The target is a response regulatory domain-containing protein from Micromonosporaceae. Its site consists of a strand, the helices beside it and the connecting loops, and the binder is a nanobody.

Target sequence: MASRPRPLWYPAIAVTASSRIRQEVEQIEQQAGCDIDVTDSLPESRKSARRRPMIIIGTDLVGRVRKPLYCGGIVVVAALDPDDRRAIDHATRINAPHIVALPNGRQWLAAKLLQLMDSR

Starting nanobody: QVQLVESGGGSVQAGGSLRLSCAASGYISGIAYIAWFRQAPGKGDERVAVIRIKNGNTNYADSVKGRFTISQDNAKNTVYLQMNSLKPEDTALYYCASLSEASEGVLEINWGQGTQVTVSS

Predicted starting complex, target first:
Amino acid sequence: MASRPRPLWYPAIAVTASSRIRQEVEQIEQQAGCDIDVTDSLPESRKSARRRPMIIIGTDLVGRVRKPLYCGGIVVVAALDPDDRRAIDHATRINAPHIVALPNGRQWLAAKLLQLMDSR
Amino acid sequence: QVQLVESGGGSVQAGGSLRLSCAASGYISGIAYIAWFRQAPGKGDERVAVIRIKNGNTNYADSVKGRFTISQDNAKNTVYLQMNSLKPEDTALYYCASLSEASEGVLEINWGQGTQVTVSS
């Protein structure tokens, strides 16, 4: 429907210190054809959040987030353990409407990122 | 996709009762769980009750066990929180959240705007 705008987004950003989540992020980059910045710094992620199509926050760090991440796009909690019962509580606290178990949800994340990059 | 509207909040004296409603609409067939959360000023969110829609199984926070009951009416697409023996510390904004499986390995959370409950001594 809408014409393809010039990109106003920074790349998506993944916030994690987990090497396993970083490996999944590399697979997501390959599947989406989009770069994803990686940091273990919450302040760094907040500085650019409004220009990010997606913030992917790992369950290894999500517990340190005390207030919503104000992303221009969407915030996703990434989990390596699909049975992490606290992930729902964390996601609610930070206004993250999606919890994605990796690797199972990798294709969804890649498709969603591409969709967001192609919109405004 | 899923819209949730809470109702039934209000003011009540300690020892009293209230029943909250969470009406769901939209893509409700995929909802796996509905939970009630509460947020008191200056505190983090607390999940007080959850119900698994498919089988009716429930779970409660220790702070509300024996006093609160979550239930569902699938014909009305509505989940209830019956709150008995209310205490001033139960004062909070109460909101419901739904958990849906959007695809394999992906959960989607939707939540409503909430309804205020105030318990005076």

Numbering is sequential along each chain, with no antibody scheme. All structures and outcomes here are computed predictions, and real binding may differ.

At the start, the binder's CDR3 runs alongside the target strand, with Gly105, Leu107 and Ile109 making backbone hydrogen bonds to target Ala101, Ile99 and Pro97, respectively. Binder Leu99 rests on target Ile88, and binder Val106 on target Val100 and Trp108. From the framework, Phe37 and Tyr95 meet target Thr92, while Arg47 forms a salt bridge with target Asp89.

Each variant is made from the best design so far, the reference, and its mutations are carried forward only if it becomes the new reference.

## Variant 1: Ile109Val

Ile109Val removes one methyl group from a CDR3 residue that lies against target Pro97 and Ile99. Judged against the reference, the variant's predicted hold on the target is firmer, and it becomes the new reference.

Valine keeps those contacts and the backbone bond. Binder Tyr33 now hydrogen-bonds to target Asp83 and meets Ile88, and binder Asp45 reaches target Arg93, although binder Trp111 leaves target Pro97. The smaller side chain may let the nanobody settle more closely.

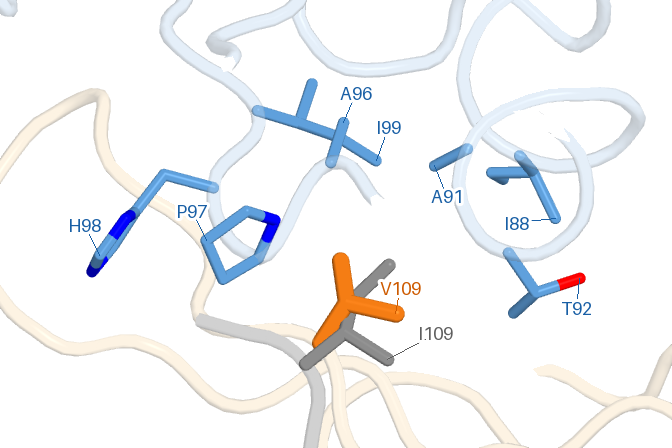
Ile109Val near target Pro97, His98 and Ile99, with the old side chain gray, the new one orange and target residues blue. Each close-up shows one of several predicted models, with close polar atoms joined by dashes; a bond that most other predictions lack is treated as absent in the text.

## Variant 2: Arg52Thr + Gly105Phe

Arg52 in CDR2 only grazes target Asp83, while binder Gly105 bonds to the backbone of target Ala101. Carrying Arg52Thr + Gly105Phe, the binder is expected to attach much less firmly.

No reliable placement emerges. A ring in place of glycine could obstruct the backbone pairing, but the two mutations cannot be separated.

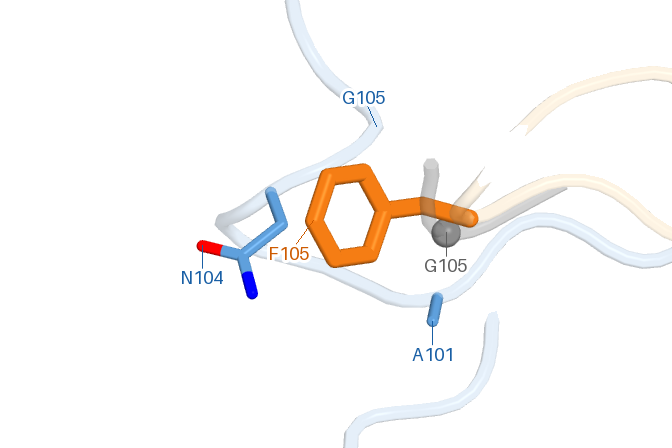
Gly105Phe beside target Ala101, Asn104 and Gly105.

## Variant 3: Leu107Tyr

Leu107Tyr puts an aromatic ring on the CDR3 residue whose backbone pairs with target Ile99. In the prediction, this mutation seems unfavorable to binding.

Tyrosine keeps the bond and adds packing against target Ile99, but binder Tyr33 loses its hydrogen bond to target Asp83, and binder Val106 comes off target Val100. Accommodating the ring probably costs the fit elsewhere.

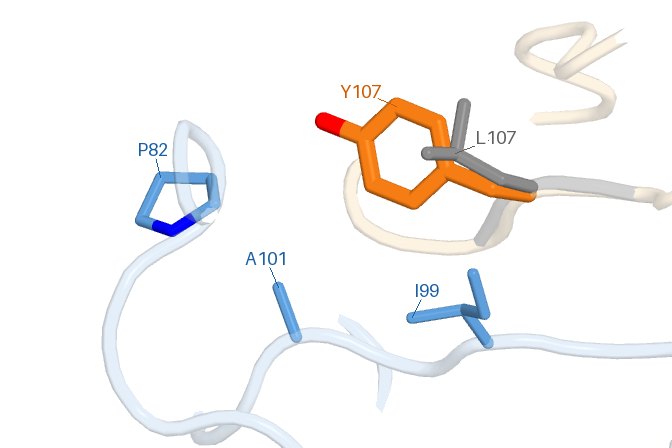
Leu107Tyr with target Pro82, Ile99 and Ala101.

## Variant 4: Gly105Ile + Leu107Val

Binder Gly105 and Leu107 supply the backbone bonds to target Ala101 and Ile99. The binder is modified through Gly105Ile + Leu107Val, and its computed affinity falls sharply.

The complex is too uncertain to inspect. Beta-branched residues generally suit strands, but here either might crowd the closely paired backbones.

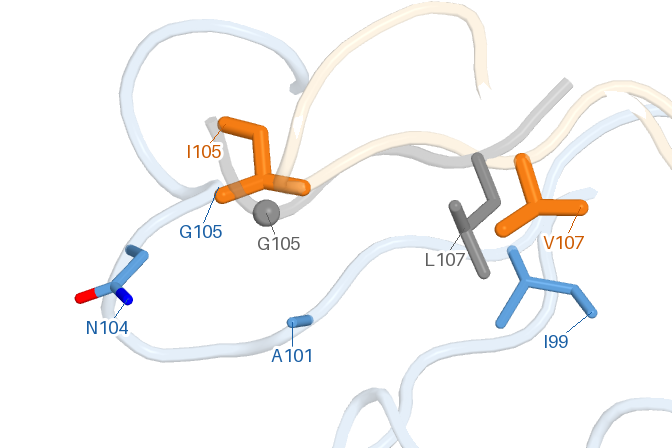
Gly105Ile + Leu107Val alongside target Ile99, Ala101 and Asn104.

## Variant 5: Arg52Glu + Val106Glu

Arg52Glu + Val106Glu introduces two acids, one where CDR2 brushes target Asp83 and one where CDR3 covers target Val100 and Trp108. Against the reference, the modelled hold is far looser.

There is no dependable pose. Burying a carboxylate against nonpolar residues is a plausible cost, as is repulsion from target Asp83.

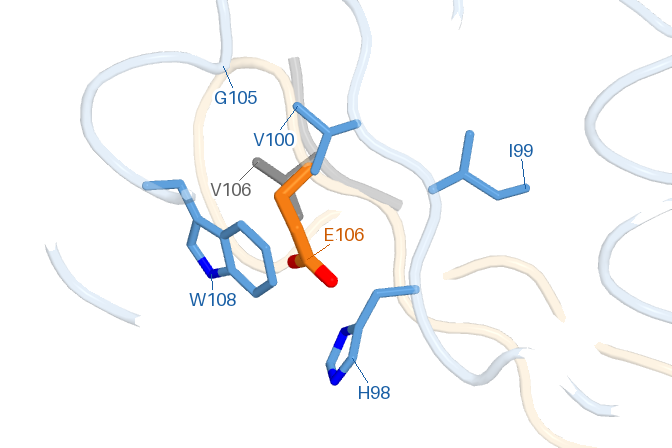
Val106Glu with target His98, Val100 and Trp108.

## Variant 6: Leu99Lys

In the reference, CDR3 Leu99 sits against target Ile88 and Ile99, bridging helix and strand. With Leu99Lys, the binder is predicted to attach far less firmly.

The nanobody can no longer be placed with confidence. The likely reason is that two isoleucines offer nothing to compensate a charged amine for leaving water.

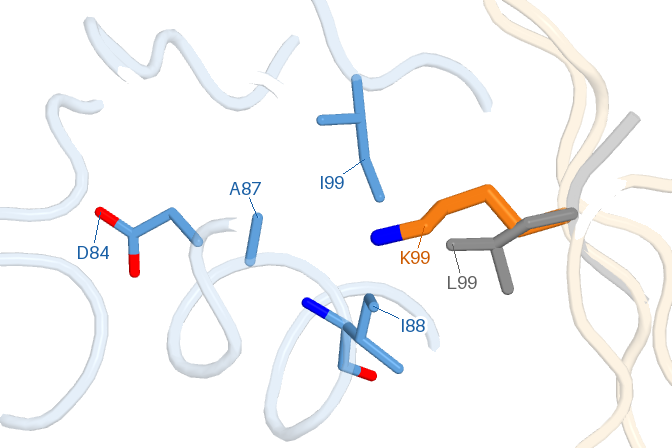
Leu99Lys laid onto the reference pose, near target Asp84, Ile88 and Ile99.

## Variant 7: Val106Tyr + Glu108Tyr

Binder Val106 contacts target Val100 and Trp108, whereas binder Glu108 only skims target Pro97 and His98. Placed in the reference, Val106Tyr + Glu108Tyr appears strongly unfavorable to predicted binding.

No trustworthy arrangement results. Two large rings on the same face of the CDR3 strand may not fit, though either alone could be responsible.

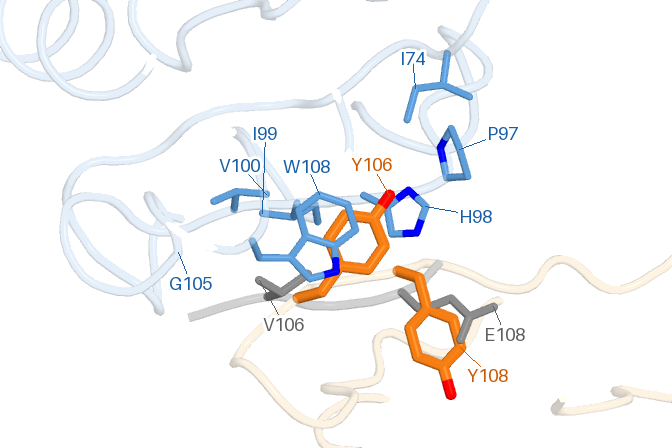
Val106Tyr + Glu108Tyr laid onto the reference pose, with target Pro97, His98, Val100 and Trp108.

## Variant 8: Glu104Asn

Glu104 in CDR3 makes only glancing contact with the target loop at Asn104 and Gly105. Glu104Asn shortens and neutralizes it, and the expected affinity drops steeply.

The asparagine touches the same loop just as lightly, and binder Phe37 loses contact with target Asp89. These small changes do not explain so large a loss.

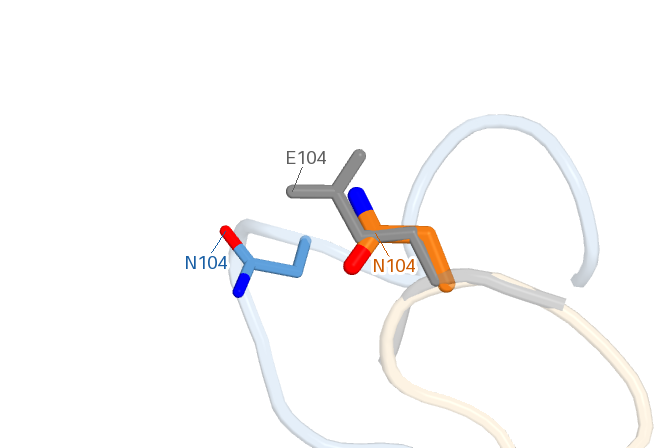
The binder's Glu104Asn opposite target Asn104.

## Variant 9: Glu108Ile + Val109Leu

Glu108Ile + Val109Leu alters CDR3 neighbors, the first at the fringe of target Pro97 and His98, the second seated on target Pro97 and Ile99. Compared with the reference, the computed hold is much looser.

The binding geometry is unresolved. Crowding at binder position 109 would agree with variant 1, but losing the glutamate may also matter.

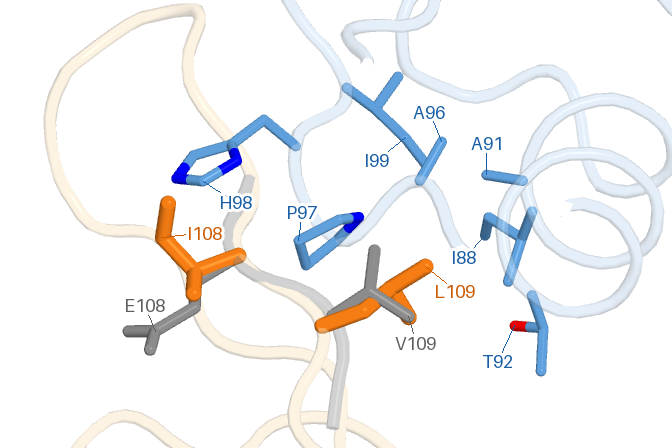
Glu108Ile + Val109Leu with target Thr92, Pro97, His98 and Ile99.

## Variant 10: Gly105Val + Val109Phe

Binder Gly105 and Val109 fasten the two ends of the paired stretch, at target Ala101 and Pro97. Carrying Gly105Val + Val109Phe, the binder is predicted to attach much more weakly.

No convincing pose is found. Both ends gain bulk, and either could push the backbones apart.

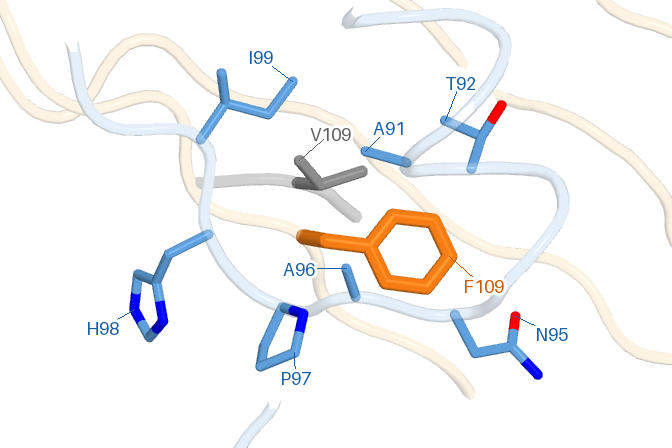
Val109Phe among target Ala91, Thr92, Pro97 and Ile99.

## Variant 11: Glu104Arg

Glu104Arg reverses the charge of the CDR3 residue that brushes target Asn104 and Gly105. It seems essentially inconsequential for predicted binding, so the reference stays.

Arginine lies against target Asn104 and hydrogen-bonds to it, perhaps gaining little over bonds to water. A negative charge is apparently unnecessary here, so its removal is unlikely to explain the asparagine result.

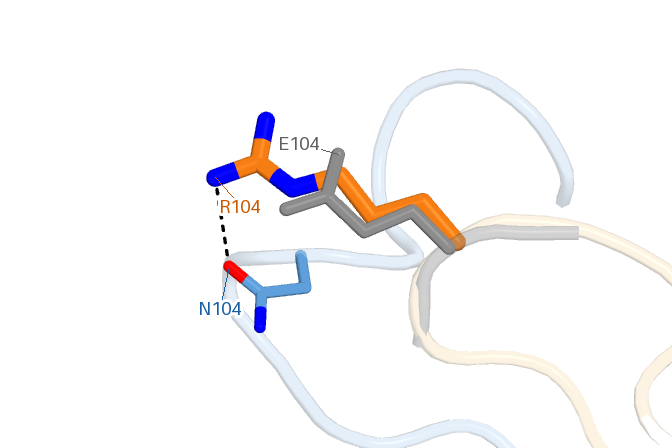
Glu104Arg next to target Asn104.

## Variant 12: Leu99Ile

Binder Leu99 spans target Ile88 and Ile99, and Leu99Ile moves its branch point toward the backbone. With this modification, the modelled affinity falls.

The isoleucine retains target Ile88 but misses target Ile99. Binder Leu107 picks up target Ile88 and binder Trp111 gains target Ala96 and Pro97, while binder Tyr33 loses target Asp83 and Ile88. This position seems to need reach as well as hydrophobicity.

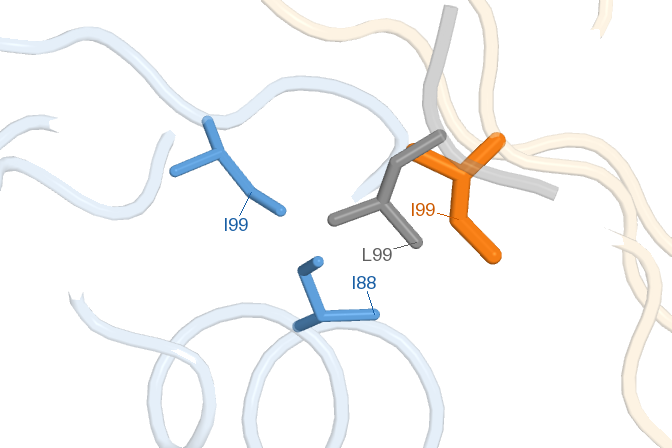
The binder's Leu99Ile with target Ile88 and Ile99.

## Variant 13: Glu104Arg + Val109Ile

Glu104Arg + Val109Ile changes the residue skimming target Asn104 and restores the original side chain over target Pro97 and Ile99. Judged against the reference, the predicted hold is looser.

Arginine now only grazes the loop. Binder Ile109 keeps its backbone bond but trades target Ile99 for Ala91, and binder Trp111 returns to target Pro97. Binder Tyr33, Phe37 and Asp45 lose their links to target Asp83, Asp89 and Arg93, respectively. Given variants 1 and 11, the isoleucine is the likelier cause.

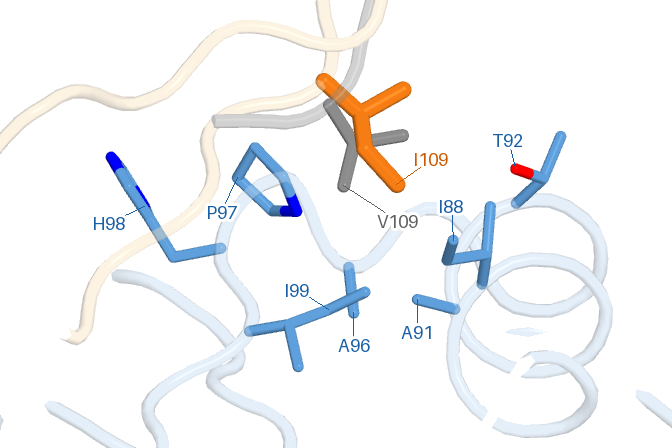
Val109Ile with target Ala91, Pro97 and Ile99.

## Variant 14: Leu107Ile

Leu107Ile substitutes an isomer at the CDR3 position paired with the backbone of target Ile99. Carrying it, the binder is expected to attach less firmly.

Isoleucine keeps the bond and leans on target Ile99, and binder Trp111 gains target Ala96. However, binder Tyr33 parts from target Asp83 and Ile88. As with tyrosine here, a different shape may disturb the seating elsewhere.

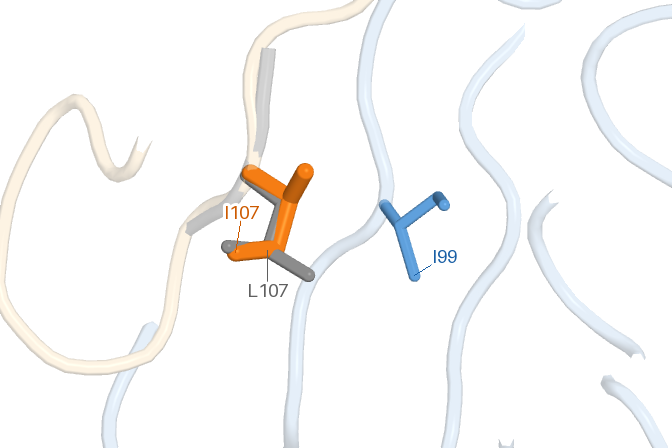
Leu107Ile beside target Ile99.

## Variant 15: Val50Glu + Gly105Ile

Val50 in CDR2 lightly touches target Arg85 and Ile88, and binder Gly105 pairs with target Ala101. Val50Glu + Gly105Ile looks highly unfavorable to binding in the prediction.

The pose is too doubtful to show any salt bridge to target Arg85. Every variant replacing binder Gly105 so far fares badly, which casts suspicion on that change, though none tests it alone.

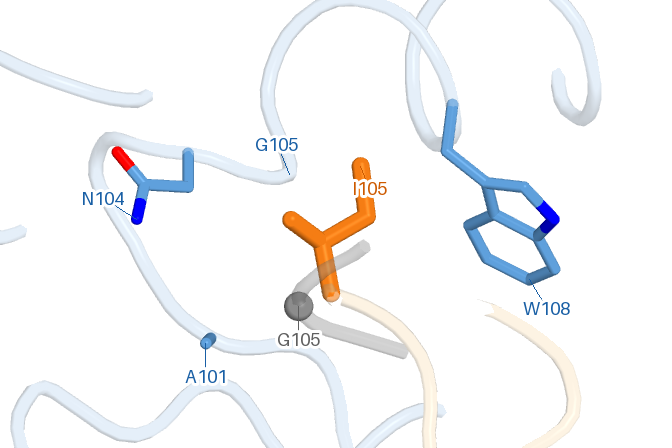
Gly105Ile near target Ala101, Asn104, Gly105 and Trp108.

## Variant 16: Leu99Phe

Binder Leu99 covers the nonpolar patch formed by target Ile88 and Ile99. The binder is modified through Leu99Phe, and its predicted affinity rises greatly, making this the new reference.

Phenylalanine contacts both isoleucines, and binder Val109 adds contact with target His98. The ring probably fills the space between helix and strand more completely, which fits the losses with charged lysine and shorter-reaching isoleucine.

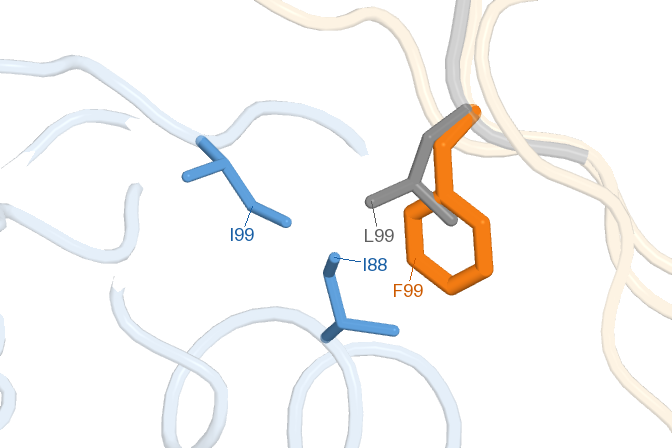
Leu99Phe with target Ile88 and Ile99.

## Variant 17: Val109Phe

Val109Phe enlarges the CDR3 residue that now touches target Pro97, His98 and Ile99. Relative to the reference, the computed hold is far looser.

The ring keeps target Pro97, with the backbone bond intact, but exchanges His98 and Ile99 for Thr92. Binder Phe37 and Phe99 also meet target Thr92, and binder Glu108 hydrogen-bonds to target His98. Meanwhile, binder Phe37 and Asp45 leave target Asp89 and Arg93, and binder Tyr95 loses its hydrogen bond to target Thr92. The bulk appears to shift the framework along the helix.

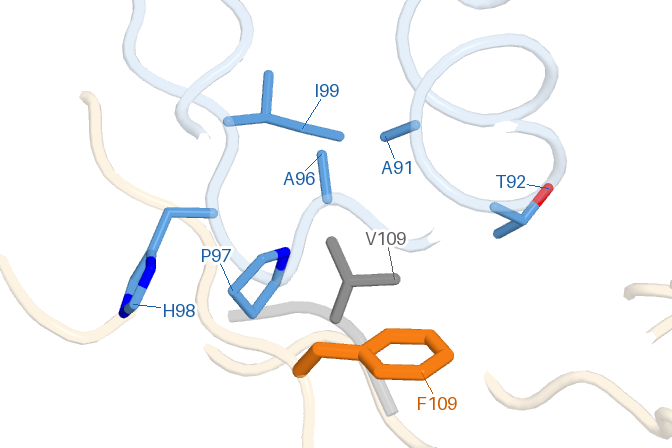
Val109Phe with target Thr92, Pro97, His98 and Ile99.

## Variant 18: Ile28Thr + Ala102Ile

Neither Ile28 in CDR1 nor Ala102 in CDR3 touches the target consistently. Carrying Ile28Thr + Ala102Ile, the binder is predicted to attach more firmly, and both mutations are kept.

Binder Thr28 still makes no stable contact, whereas Ile102 reaches target Trp108, and binder Arg47 gains packing against target Asp89. The added nonpolar contact with the tryptophan is a plausible explanation, but neither mutation is tested alone.

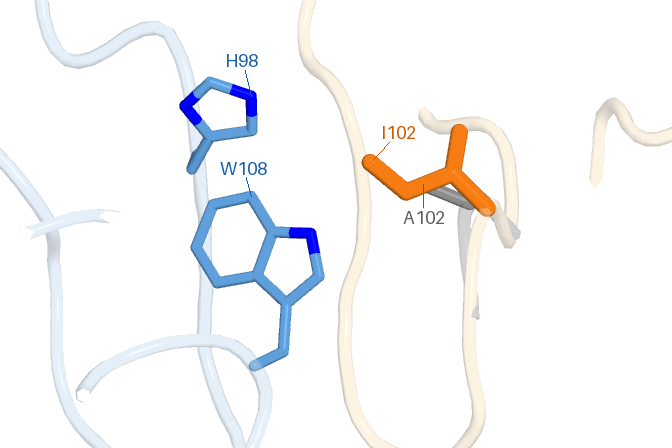
Ala102Ile with target His98 and Trp108.

## What this target wants

The best design overall is variant 18, carrying Ile28Thr + Leu99Phe + Ala102Ile + Ile109Val, and its predicted binding is far better than that of the starting nanobody.

Final sequence: QVQLVESGGGSVQAGGSLRLSCAASGYTSGIAYIAWFRQAPGKGDERVAVIRIKNGNTNYADSVKGRFTISQDNAKNTVYLQMNSLKPEDTALYYCASFSEISEGVLEVNWGQGTQVTVSS

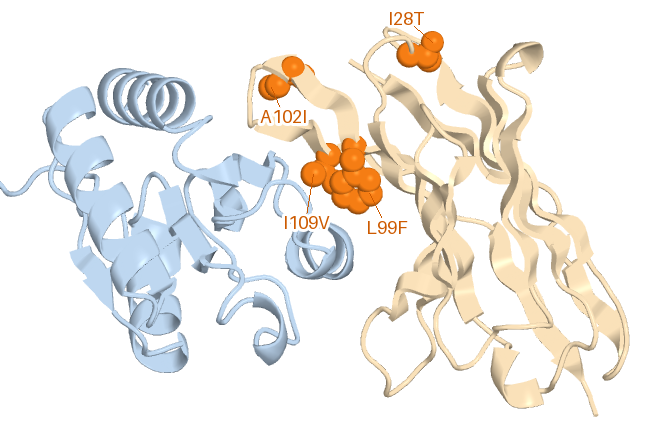
The whole final complex, with the target pale blue, the binder pale orange and the side chains that differ from the start as orange spheres.

The predictions favor a CDR3 whose positions 105, 107 and 109 pair with the backbone of target Ala101, Ile99 and Pro97. Beside this pairing, the best-supported choices are a large nonpolar ring at binder position 99, covering target Ile88 and Ile99, and a compact valine at binder position 109. Leucine is preferred to tyrosine or isoleucine at 107. With evidence only from paired mutations, the predictions also favor binder Gly105, and nonpolar Val106 and Ile102 against target Trp108.

The target helix is held by binder residues that remain unvaried: Tyr33 on target Ile88, Phe37 and the salt-bridging Arg47 on target Asp89, Tyr95 and Trp111 on target Thr92, and Asp45 on target Arg93.

The changes to avoid in the binder are lysine or isoleucine at 99, side chains larger than valine at 109 and, for unclear reasons, asparagine at 104, where glutamate and arginine do about equally well. More tentatively, the predictions disfavor bulk at 105 and an acid or large ring at 106. A new local contact is no guarantee of better predicted binding, especially when it comes with lost contacts along the helix.